# Shaping a nanobody against a DUF4440 protein

The target is a DUF4440 domain-containing protein from Actinomycetota. The site on it combines strands and neighbouring loops, with both hydrophobic side chains and polar groups.

Target sequence: MTAEIELMEERRWQAMIDKDIDALNALLHAQMRYTHSNATVDTKDSYITAIKNKVFDYRNVETKDTEIQLIGENDLGLVNGQALISVLAGGRELTLDCRYTCLWKHTDNGWQFLAWHNTPLPK

Starting nanobody sequence: QVQLVESGGGSVQAGGSLRLSCAASGSSLLRYGLGWFRQAPGKEREGVAALIPGLAVSYYADSVKGRFTVSLDNAKNTVYLQMNSLKPEDTALYYCAANERGVLDIDEPEEIDYWGQGTQVTVSA

Computed backbone of the complex, before any changes:
């Protein structure tokens, strides 16, 4: 069960990097809320649009200290970790180092990504 | 649609500091690409700094890296440029810039959606 969520996390990161819209449509829950570092919130559709248009141009993600807990009736995956996220902007590769919490929900279509929240680490 | 108004310019001796402000009205800056440009007399306008508020990342022209810091105060809808260790070559008219797309490229001034009117910074030797 936690191994499945680890695999889903890797698939989500790769879909963001590859801008794989079909994969993102399958992985993201219809009710998803993605809270960014500046407290703005995207839905599934607005987040996918931002990736498609390279507003968020993800290039790489490295994670560490990942903790996965199955909660509820084992239908919720709670993930806590640290992520070093690389983005391209203005021809420059920039990084965001953050702690994050995210949530996966088991549905009839498999595990789907429901929520994201992060706090940037002090520089 | 956003309107940008710079302030905080002035005269300072080399080695000094200034903080420029760019107050916005009409729209929240949280989803804009934000930046600062400058134009010295007889020179082309050049990029200084950019901020991508959603990602909380910023970048700088090499000539100001380590000396200047860009930031956003969301409550005041104001972007700042903190300029430390100022040099005479920093003398210029400084412009605030914003892009609706959510990113801003300091190397592409022709792609900027909104400009402020500018604030003068003069650094004497």
């Amino acid at each position: 069960m936690t191994a499945e969520i680890e695999l889903m996390e890797e698939r989500r990161w790769q879909a963001m990097i590859d801008k794989d819209i079909d994969a993102l449509n399958a992985l993201l829950h219809a009710q998803m809320r993605y809270t960014h570092s500046n407290a703005t919130v995207d839905t599934k559709d607005s987040y996918i649009t931002a990736i498609k248009n390279k507003v968020f141009d993800y290039r790489n993600v490295e994670t560490k200290d990942t903790e996965i807990q199955l909660i509820g009736e084992n239908d919720l995956g709670l993930v806590n970790g640290q992520a070093l996220i690389s983005v391209l902007a203005g021809g420059r590769e920039l990084t965001l180092d953050c702690r994050y919490t995210c949530l996966w929900k088991h549905t009839d279509n498999g595990w789907q990504f429901l929520a994201w929240h992060n706090t940037p680490l002090p520089k | 649609q956003v309107q940008l108004v710079e302030s905080g310019g002035g005269s300072v001796q080399a080695g000094g500091s200034l903080r420029l402000s760019c107050a916005a009205s009409g729209s929240s800056l949280l989803r804009y690409g934000l930046g600062w440009f400058r134009q010295a007399p007889g020179k082309e306008r050049e990029g200084v700094a950019a901020l991508i508020p959603g990602l909380a990342v910023s970048y700088y022209a090499d000539s100001v890296k380590g000396r200047f810091t860009v930031s956003l105060d969301n409550a005041k809808n104001t972007v700042y440029l903190q300029m430390n260790s100022l040099k005479p070559e920093d003398t210029a008219l400084y412009y605030c810039a914003a892009n609706e797309r959510g990113v801003l490229d300091i190397d592409e001034p022709e792609e900027i959606d909104y400009w402020g009117q500018g604030t003068q910074v003069t650094v004497s030797a």

All structures and effects on binding described here come from a structure prediction model, not from experiments. Residues are numbered sequentially along each chain, without an antibody numbering scheme.

In the starting design, the binder's first antigen-binding loop, CDR1, lies along target Asn38, Thr40, Val41 and Asp42. CDR2 meets target Ser37 and a hydrophobic surface formed by Phe56, Val87, Ala89, Leu94 and Leu96. CDR3 reaches target residues including Val55, Gly90 and Arg92. Each variant is made from, and compared with, the best design so far, called the current lead.

## 1. What does p.Ala56Val do in CDR2?

Result: Predicted affinity increases, and this variant becomes the current lead.

Binder Ala56 only grazes target Ser37 and Pro120, whereas valine rests against Ser37 and Asn38. Its extra methyl groups probably fill space beside this target loop that alanine leaves open.

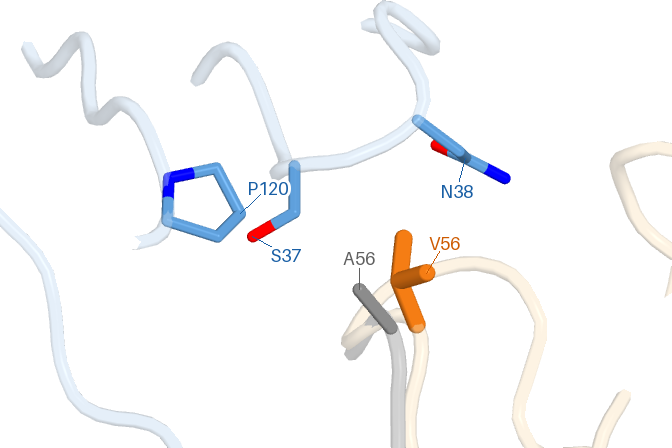
The mutation p.Ala56Val, with the old side chain in gray, the new one in orange, and target Ser37, Asn38 and Pro120 in blue. In every panel, a dashed line is a polar contact in that particular model; only those that persist from model to model count as bonds in the text.

## 2. How do p.Arg31Gln, p.Leu55Phe and p.Asp105Glu fare together?

Result: The predicted loss is large, and the current lead stays.

In CDR1, neutral glutamine gives up the arginine's salt bridge to target Asp42 and its hydrogen bond to the Val41 backbone. In CDR2, the bulkier Phe55 leaves target Phe56, keeps Val87 and reaches Leu94, Thr95 and Leu96. In CDR3, Glu105 adds a hydrogen bond to the backbone of target Gly90. The binder shifts, and its Leu30 and Pro53 lose their backbone hydrogen bonds to target Asn38. The new contacts apparently do not compensate, though no single mutation can be blamed.

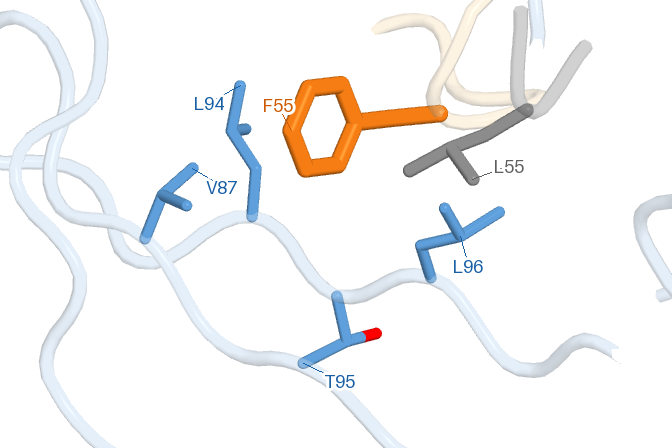
The mutation p.Leu55Phe near target Val87, Leu94, Thr95 and Leu96, with the old binder laid onto the new pose.

## 3. What follows from p.Gly54Val in CDR2?

Result: The variant scores above the current lead and replaces it.

Binder Gly54 offers only a main-chain hydrogen bond with target Ser37. Valine keeps it, adds one with the Asn38 backbone, and settles against target His36 and Phe56. Covering these rings and extending the backbone pairing seem to outweigh a lost contact between binder Val57 and target Leu96.

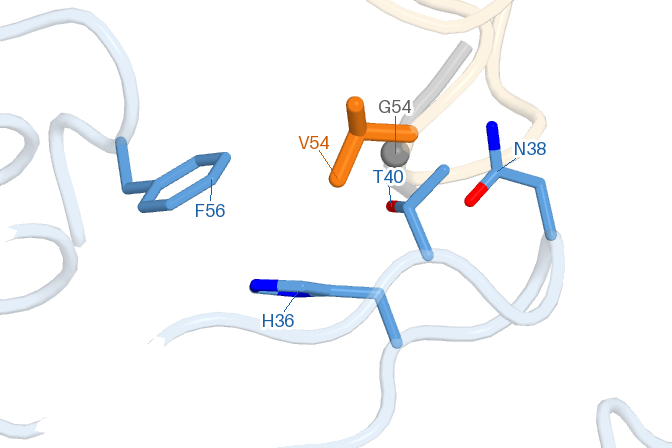
The mutation p.Gly54Val with target His36, Asn38, Thr40 and Phe56.

## 4. What is the effect of p.Leu55Val in CDR2?

Result: Predicted affinity decreases sharply, so the mutation is dropped.

Binder Leu55 spans target Phe56 and Val87, but valine reaches only Phe56. Binder Val103 also parts from target Val55. Leucine and valine are both hydrophobic, so the likely issue is shape: valine is shorter and branches closer to the backbone.

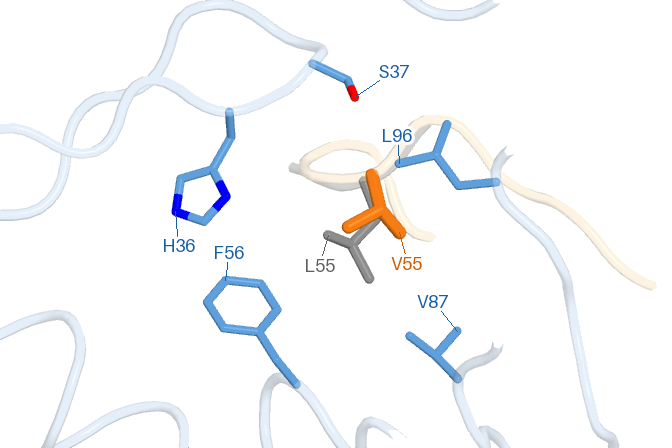
The mutation p.Leu55Val among target His36, Ser37, Phe56, Val87 and Leu96.

## 5. What happens with p.Val54Trp, p.Tyr59His and p.Asp107Asn?

Result: This combination ranks far worse and is set aside.

Binder Trp54 contacts target Phe56, Tyr58 and Val87 but lacks the valine's backbone pairing with Ser37 and Asn38. Binder His59 hydrogen-bonds to target Arg92 while losing Ala89 and Gly90, and in CDR3 the uncharged Asn107 cannot keep the salt bridge to Arg92. The binder moves, and CDR1 loses hydrogen bonds to target Asn38 and Val41. Tryptophan may be too large to let the backbones pair, but its effect cannot be separated from the others.

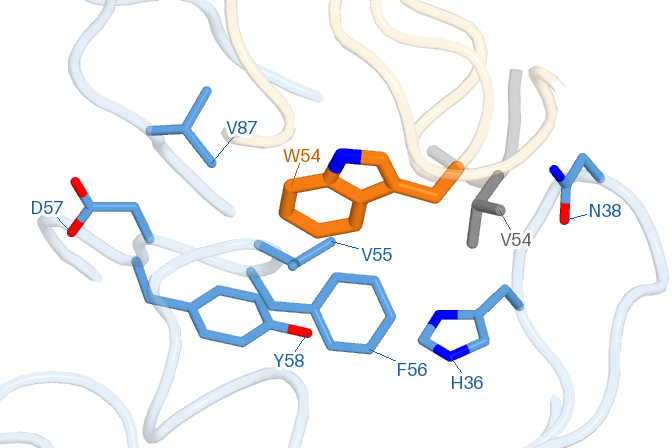
The mutation p.Val54Trp with target residues including His36, Asn38, Phe56, Tyr58 and Val87.

## 6. How does p.Pro53Ile in CDR2 compare?

Result: The predicted effect is negative, and the current lead is unchanged.

Either residue makes a backbone hydrogen bond to target Asn38. Elsewhere, binder Ile52 gains target Ala89, while binder Arg31 stops leaning on target Thr40 and binder Val103 leaves target Val55. The loops may settle differently, but the contacts at position 53 itself do not explain the loss.

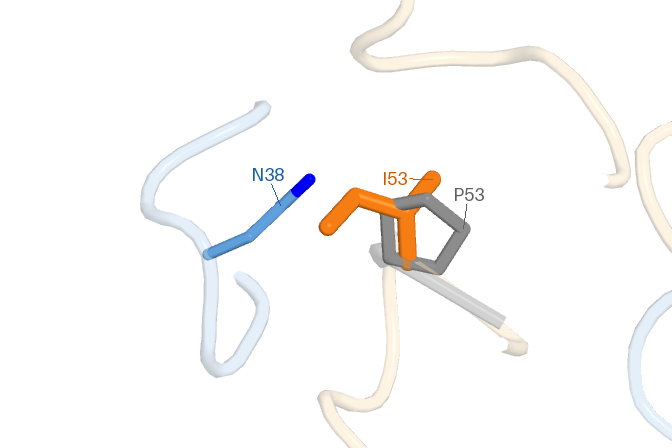
The mutation p.Pro53Ile beside target Asn38.

## 7. What comes of p.Arg31Pro, p.Leu55Val and p.Asp107Val?

Result: The variant scores far below the current lead and is discarded.

The binder cannot be placed reliably, so its new contacts are unknown. The mutations remove the charged partners of target Asp42 and Arg92, and they repeat the shortening at binder position 55 that is costly alone in variant 4. Any of these could contribute.

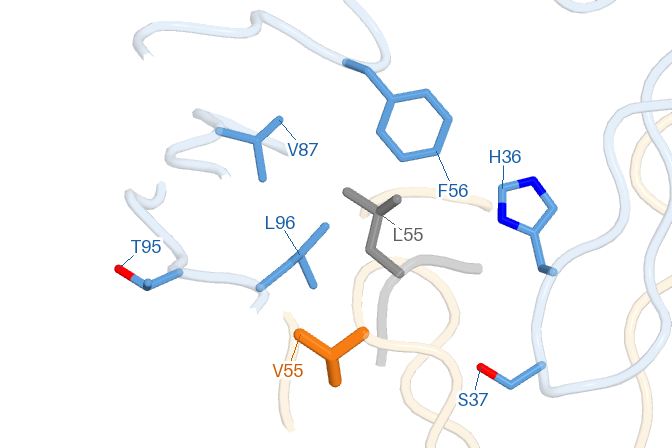
The mutation p.Leu55Val with target residues including Phe56, Val87, Thr95 and Leu96.

## 8. What does p.Ile52Tyr do in CDR2?

Result: Predicted affinity is about the same, and the current lead stays.

Binder Ile52 sits at the edge of contact with target Ala89 and Leu94. Tyrosine lies against target Val55, Phe56 and Ala89 and hydrogen-bonds to the Val55 backbone. However, binder Leu55 loses target Phe56, and binder Tyr59 loses target Ala89 and Gly90. The gains and losses plausibly cancel.

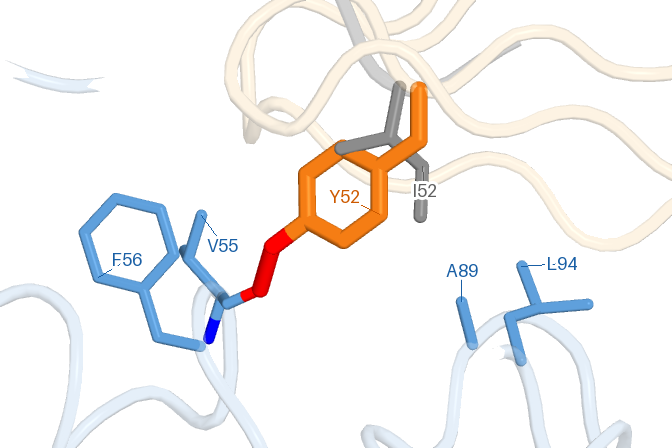
The mutation p.Ile52Tyr with target Val55, Phe56, Ala89 and Leu94.

## 9. How do p.Ile52Tyr, p.Pro53Val and p.Val103Tyr fare together?

Result: There is a predicted gain, and all three mutations enter the current lead.

Binder Tyr52 again bonds to the backbone of target Val55 and touches Ala89. Binder Val53 keeps the backbone bond to target Asn38. In CDR3, Tyr103 retains target Ala89 but gives up Val55. New hydrogen bonds link the binder Leu55 backbone to target Ser37, and binder Asp105 to the target Gly91 backbone, although binder Arg31 and Tyr59 lose some packing.

Since p.Ile52Tyr alone is neutral, the gain seems to need at least one of its companions, perhaps through a small adjustment of the loops.

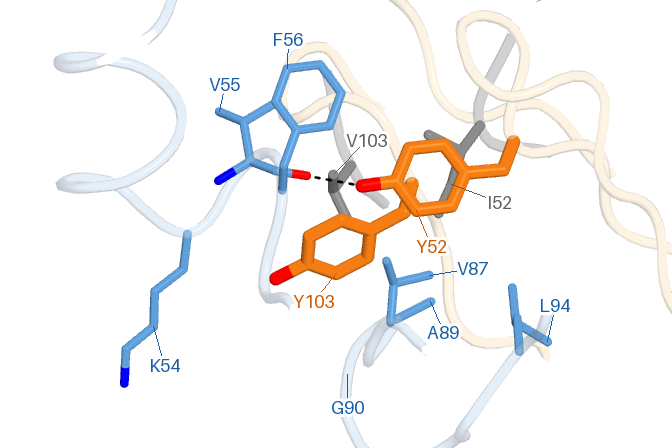
The mutations p.Ile52Tyr and p.Val103Tyr with target residues including Val55, Phe56, Ala89 and Gly90.

## 10. What follows from p.Val57Leu in CDR2?

Result: The variant ranks about level with the current lead and is not adopted.

Leucine keeps the valine's contacts with target Leu94 and Leu96 and adds Thr95. Binder Asp105 gains contact with target Gly90, while the bond from binder Leu55 to target Ser37 disappears. This strand surface appears to accept a slightly longer aliphatic side chain without rewarding it.

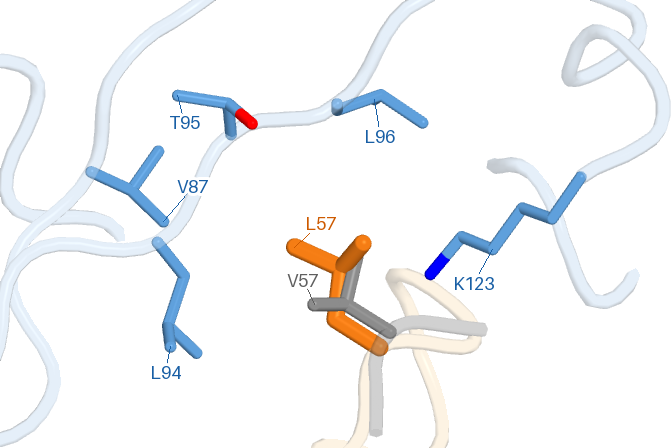
The mutation p.Val57Leu with target Val87, Leu94, Thr95, Leu96 and Lys123.

## 11. What is the effect of p.Val57Ala in CDR2?

Result: Predicted affinity decreases, so valine stays.

Alanine still touches target Leu94 but falls short of Leu96. The hydrogen bonds from binder Leu55 to target Ser37 and from binder Asp105 to target Gly91 also vanish, despite added contacts with target Leu94 and Gly90. A lone methyl group probably covers too little of the hydrophobic strand.

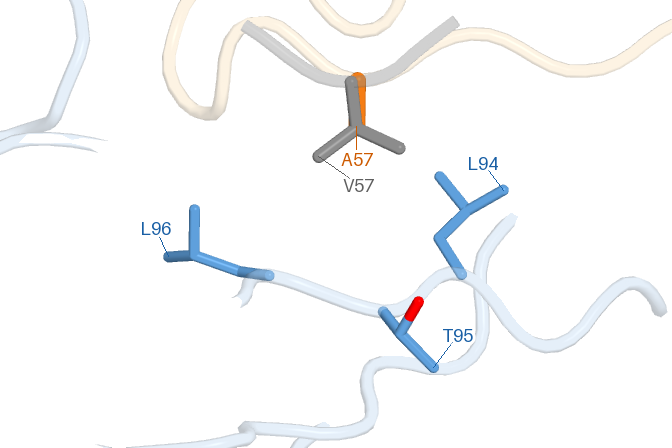
The mutation p.Val57Ala opposite target Leu94, Thr95 and Leu96.

## 12. What happens with p.Leu30Gly, p.Val56Asn and p.Val57Tyr?

Result: The predicted effect is strongly negative, and none is carried forward.

In CDR1, Gly30 loses the leucine's backbone bond to target Asn38 and only brushes Thr40. In CDR2, Asn56 keeps target Ser37 but not Asn38, and Tyr57 keeps target Leu94 but not Leu96. Some packing appears elsewhere, but hydrogen bonds to target Val41 and Ser37 are lost. The polar side of the interface seems to loosen, though each mutation's share is unknown.

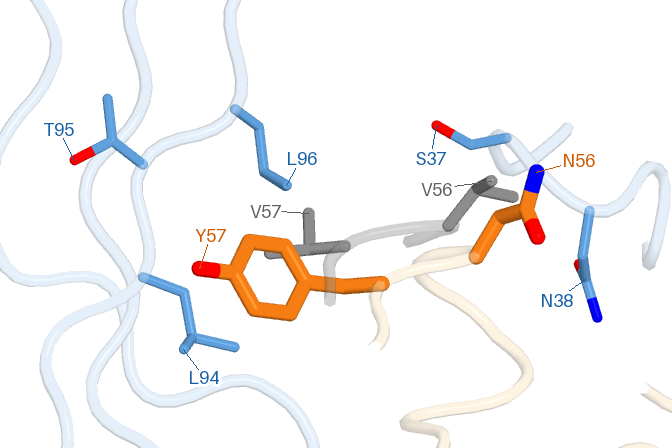
The mutations p.Val57Tyr and p.Val56Asn with target Ser37, Asn38, Leu94, Thr95 and Leu96.

## 13. How does p.Val53Thr in CDR2 compare?

Result: The predicted effect is roughly neutral, and the current lead keeps valine.

Threonine resembles valine in shape and preserves the backbone hydrogen bond to target Asn38. Because that bond uses the main chain, swapping a methyl for a hydroxyl may matter little. Extra contacts from binder Arg31 to target Thr40, and from binder Tyr52 to target Val87 and Leu94, bring no clear benefit.

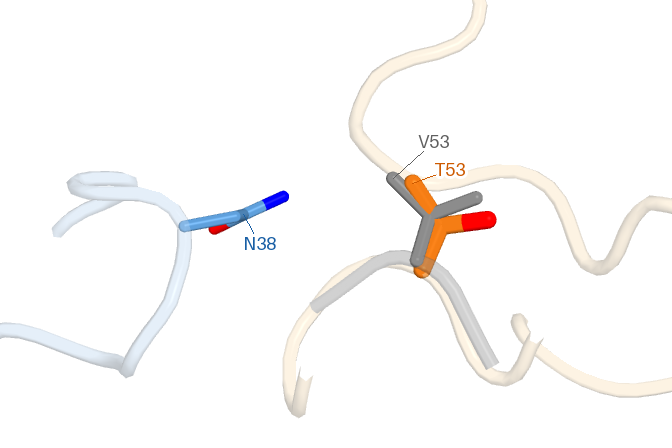
The mutation p.Val53Thr beside target Asn38.

## 14. What does p.Asp105Leu do in CDR3?

Result: A large predicted loss follows, so aspartate is retained.

Binder Asp105 hydrogen-bonds to the backbone of target Gly91. Leucine's side chain cannot do so and rests against target Ala89 instead. This glycine-rich turn, next to the positive target Arg92, probably suits a polar, negatively charged partner better than a hydrophobic one.

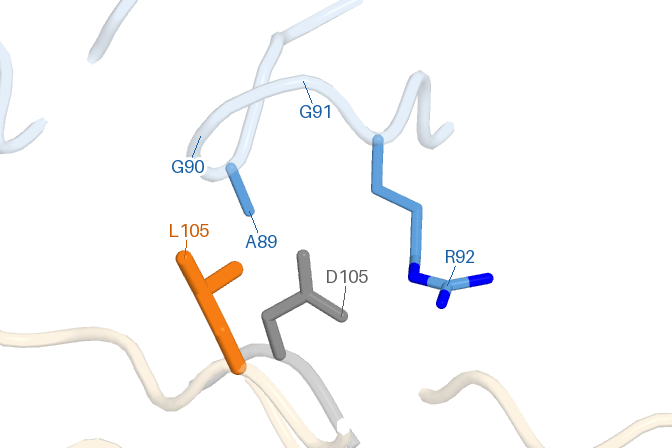
The mutation p.Asp105Leu with target Ala89, Gly90, Gly91 and Arg92.

## 15. What comes of p.Val54Gly in CDR2?

Result: The variant ranks far worse, and the current lead stands.

Binder Val54 sits against target His36 and Phe56 and pairs with the Asn38 backbone. With glycine, the prediction yields no trustworthy arrangement of the complex. Losing the side chain and making the loop more flexible are plausible causes, in agreement with variant 3.

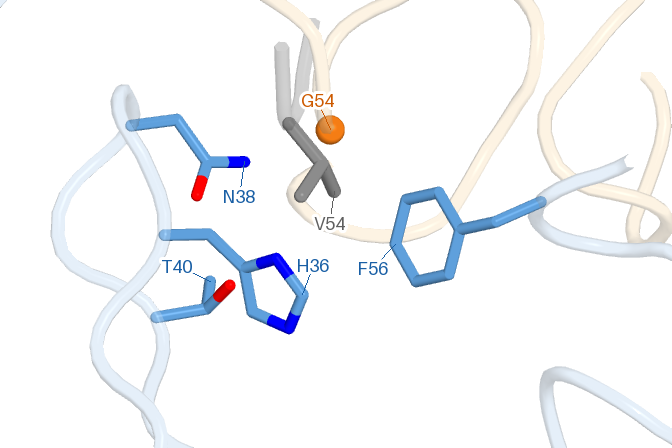
The mutation p.Val54Gly with target His36, Asn38, Thr40 and Phe56.

## The final design

The best design overall is variant 9, which carries p.Ile52Tyr, p.Pro53Val, p.Gly54Val, p.Ala56Val and p.Val103Tyr. It ranks far better than the starting nanobody, and its interface is predicted with confidence.

Final sequence: QVQLVESGGGSVQAGGSLRLSCAASGSSLLRYGLGWFRQAPGKEREGVAALYVVLVVSYYADSVKGRFTVSLDNAKNTVYLQMNSLKPEDTALYYCAANERGYLDIDEPEEIDYWGQGTQVTVSA

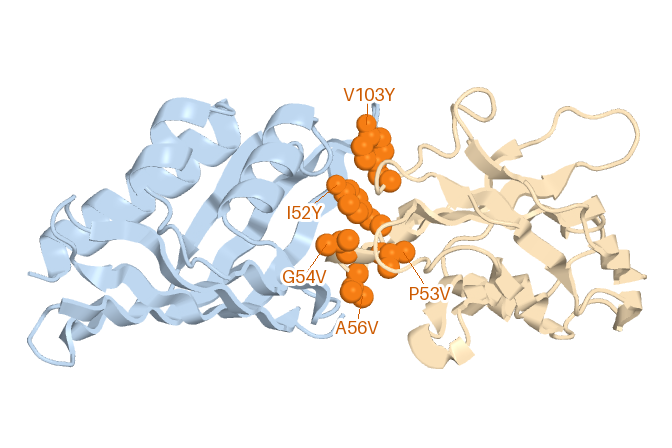
The whole final complex, with the target in pale blue, the binder in pale orange, and side chains that differ from the start as orange spheres.

## What this target wants from a binder

The predictions favor a CDR2 whose backbone hydrogen-bonds to target Ser37 and Asn38 while medium-sized aliphatic side chains cover the surrounding surface. That means binder Val54 against target His36 and Phe56, binder Leu55 across target Phe56 and Val87, and binder Val56 beside target Ser37 and Asn38. Binder position 57 takes valine or leucine over target Leu94 and Leu96. Binder Tyr52, Val53 and Tyr103 are favored as a set, within which threonine serves about equally at 53.

Around this core, the predictions favor polar partners, most clearly binder Asp105 for the backbone of target Gly91. The best design also keeps binder Leu30 by target Asn38 and Thr40, binder Tyr59 against target Arg92 and Leu94, and salt bridges from binder Arg31 to target Asp42 and from binder Asp107 to target Arg92. These binder positions change only in combinations, so their individual importance is less certain.

The predictions disfavor shrinking binder positions 54, 55 or 57, placing leucine at 105, and introducing isoleucine alone at 53. Aromatic residues at 54, 55 or 57 call for caution, since each appears only in a combination that ranks far worse. Added contacts do not reliably raise predicted affinity, especially when hydrogen bonds to target Ser37 and Asn38 are lost in exchange.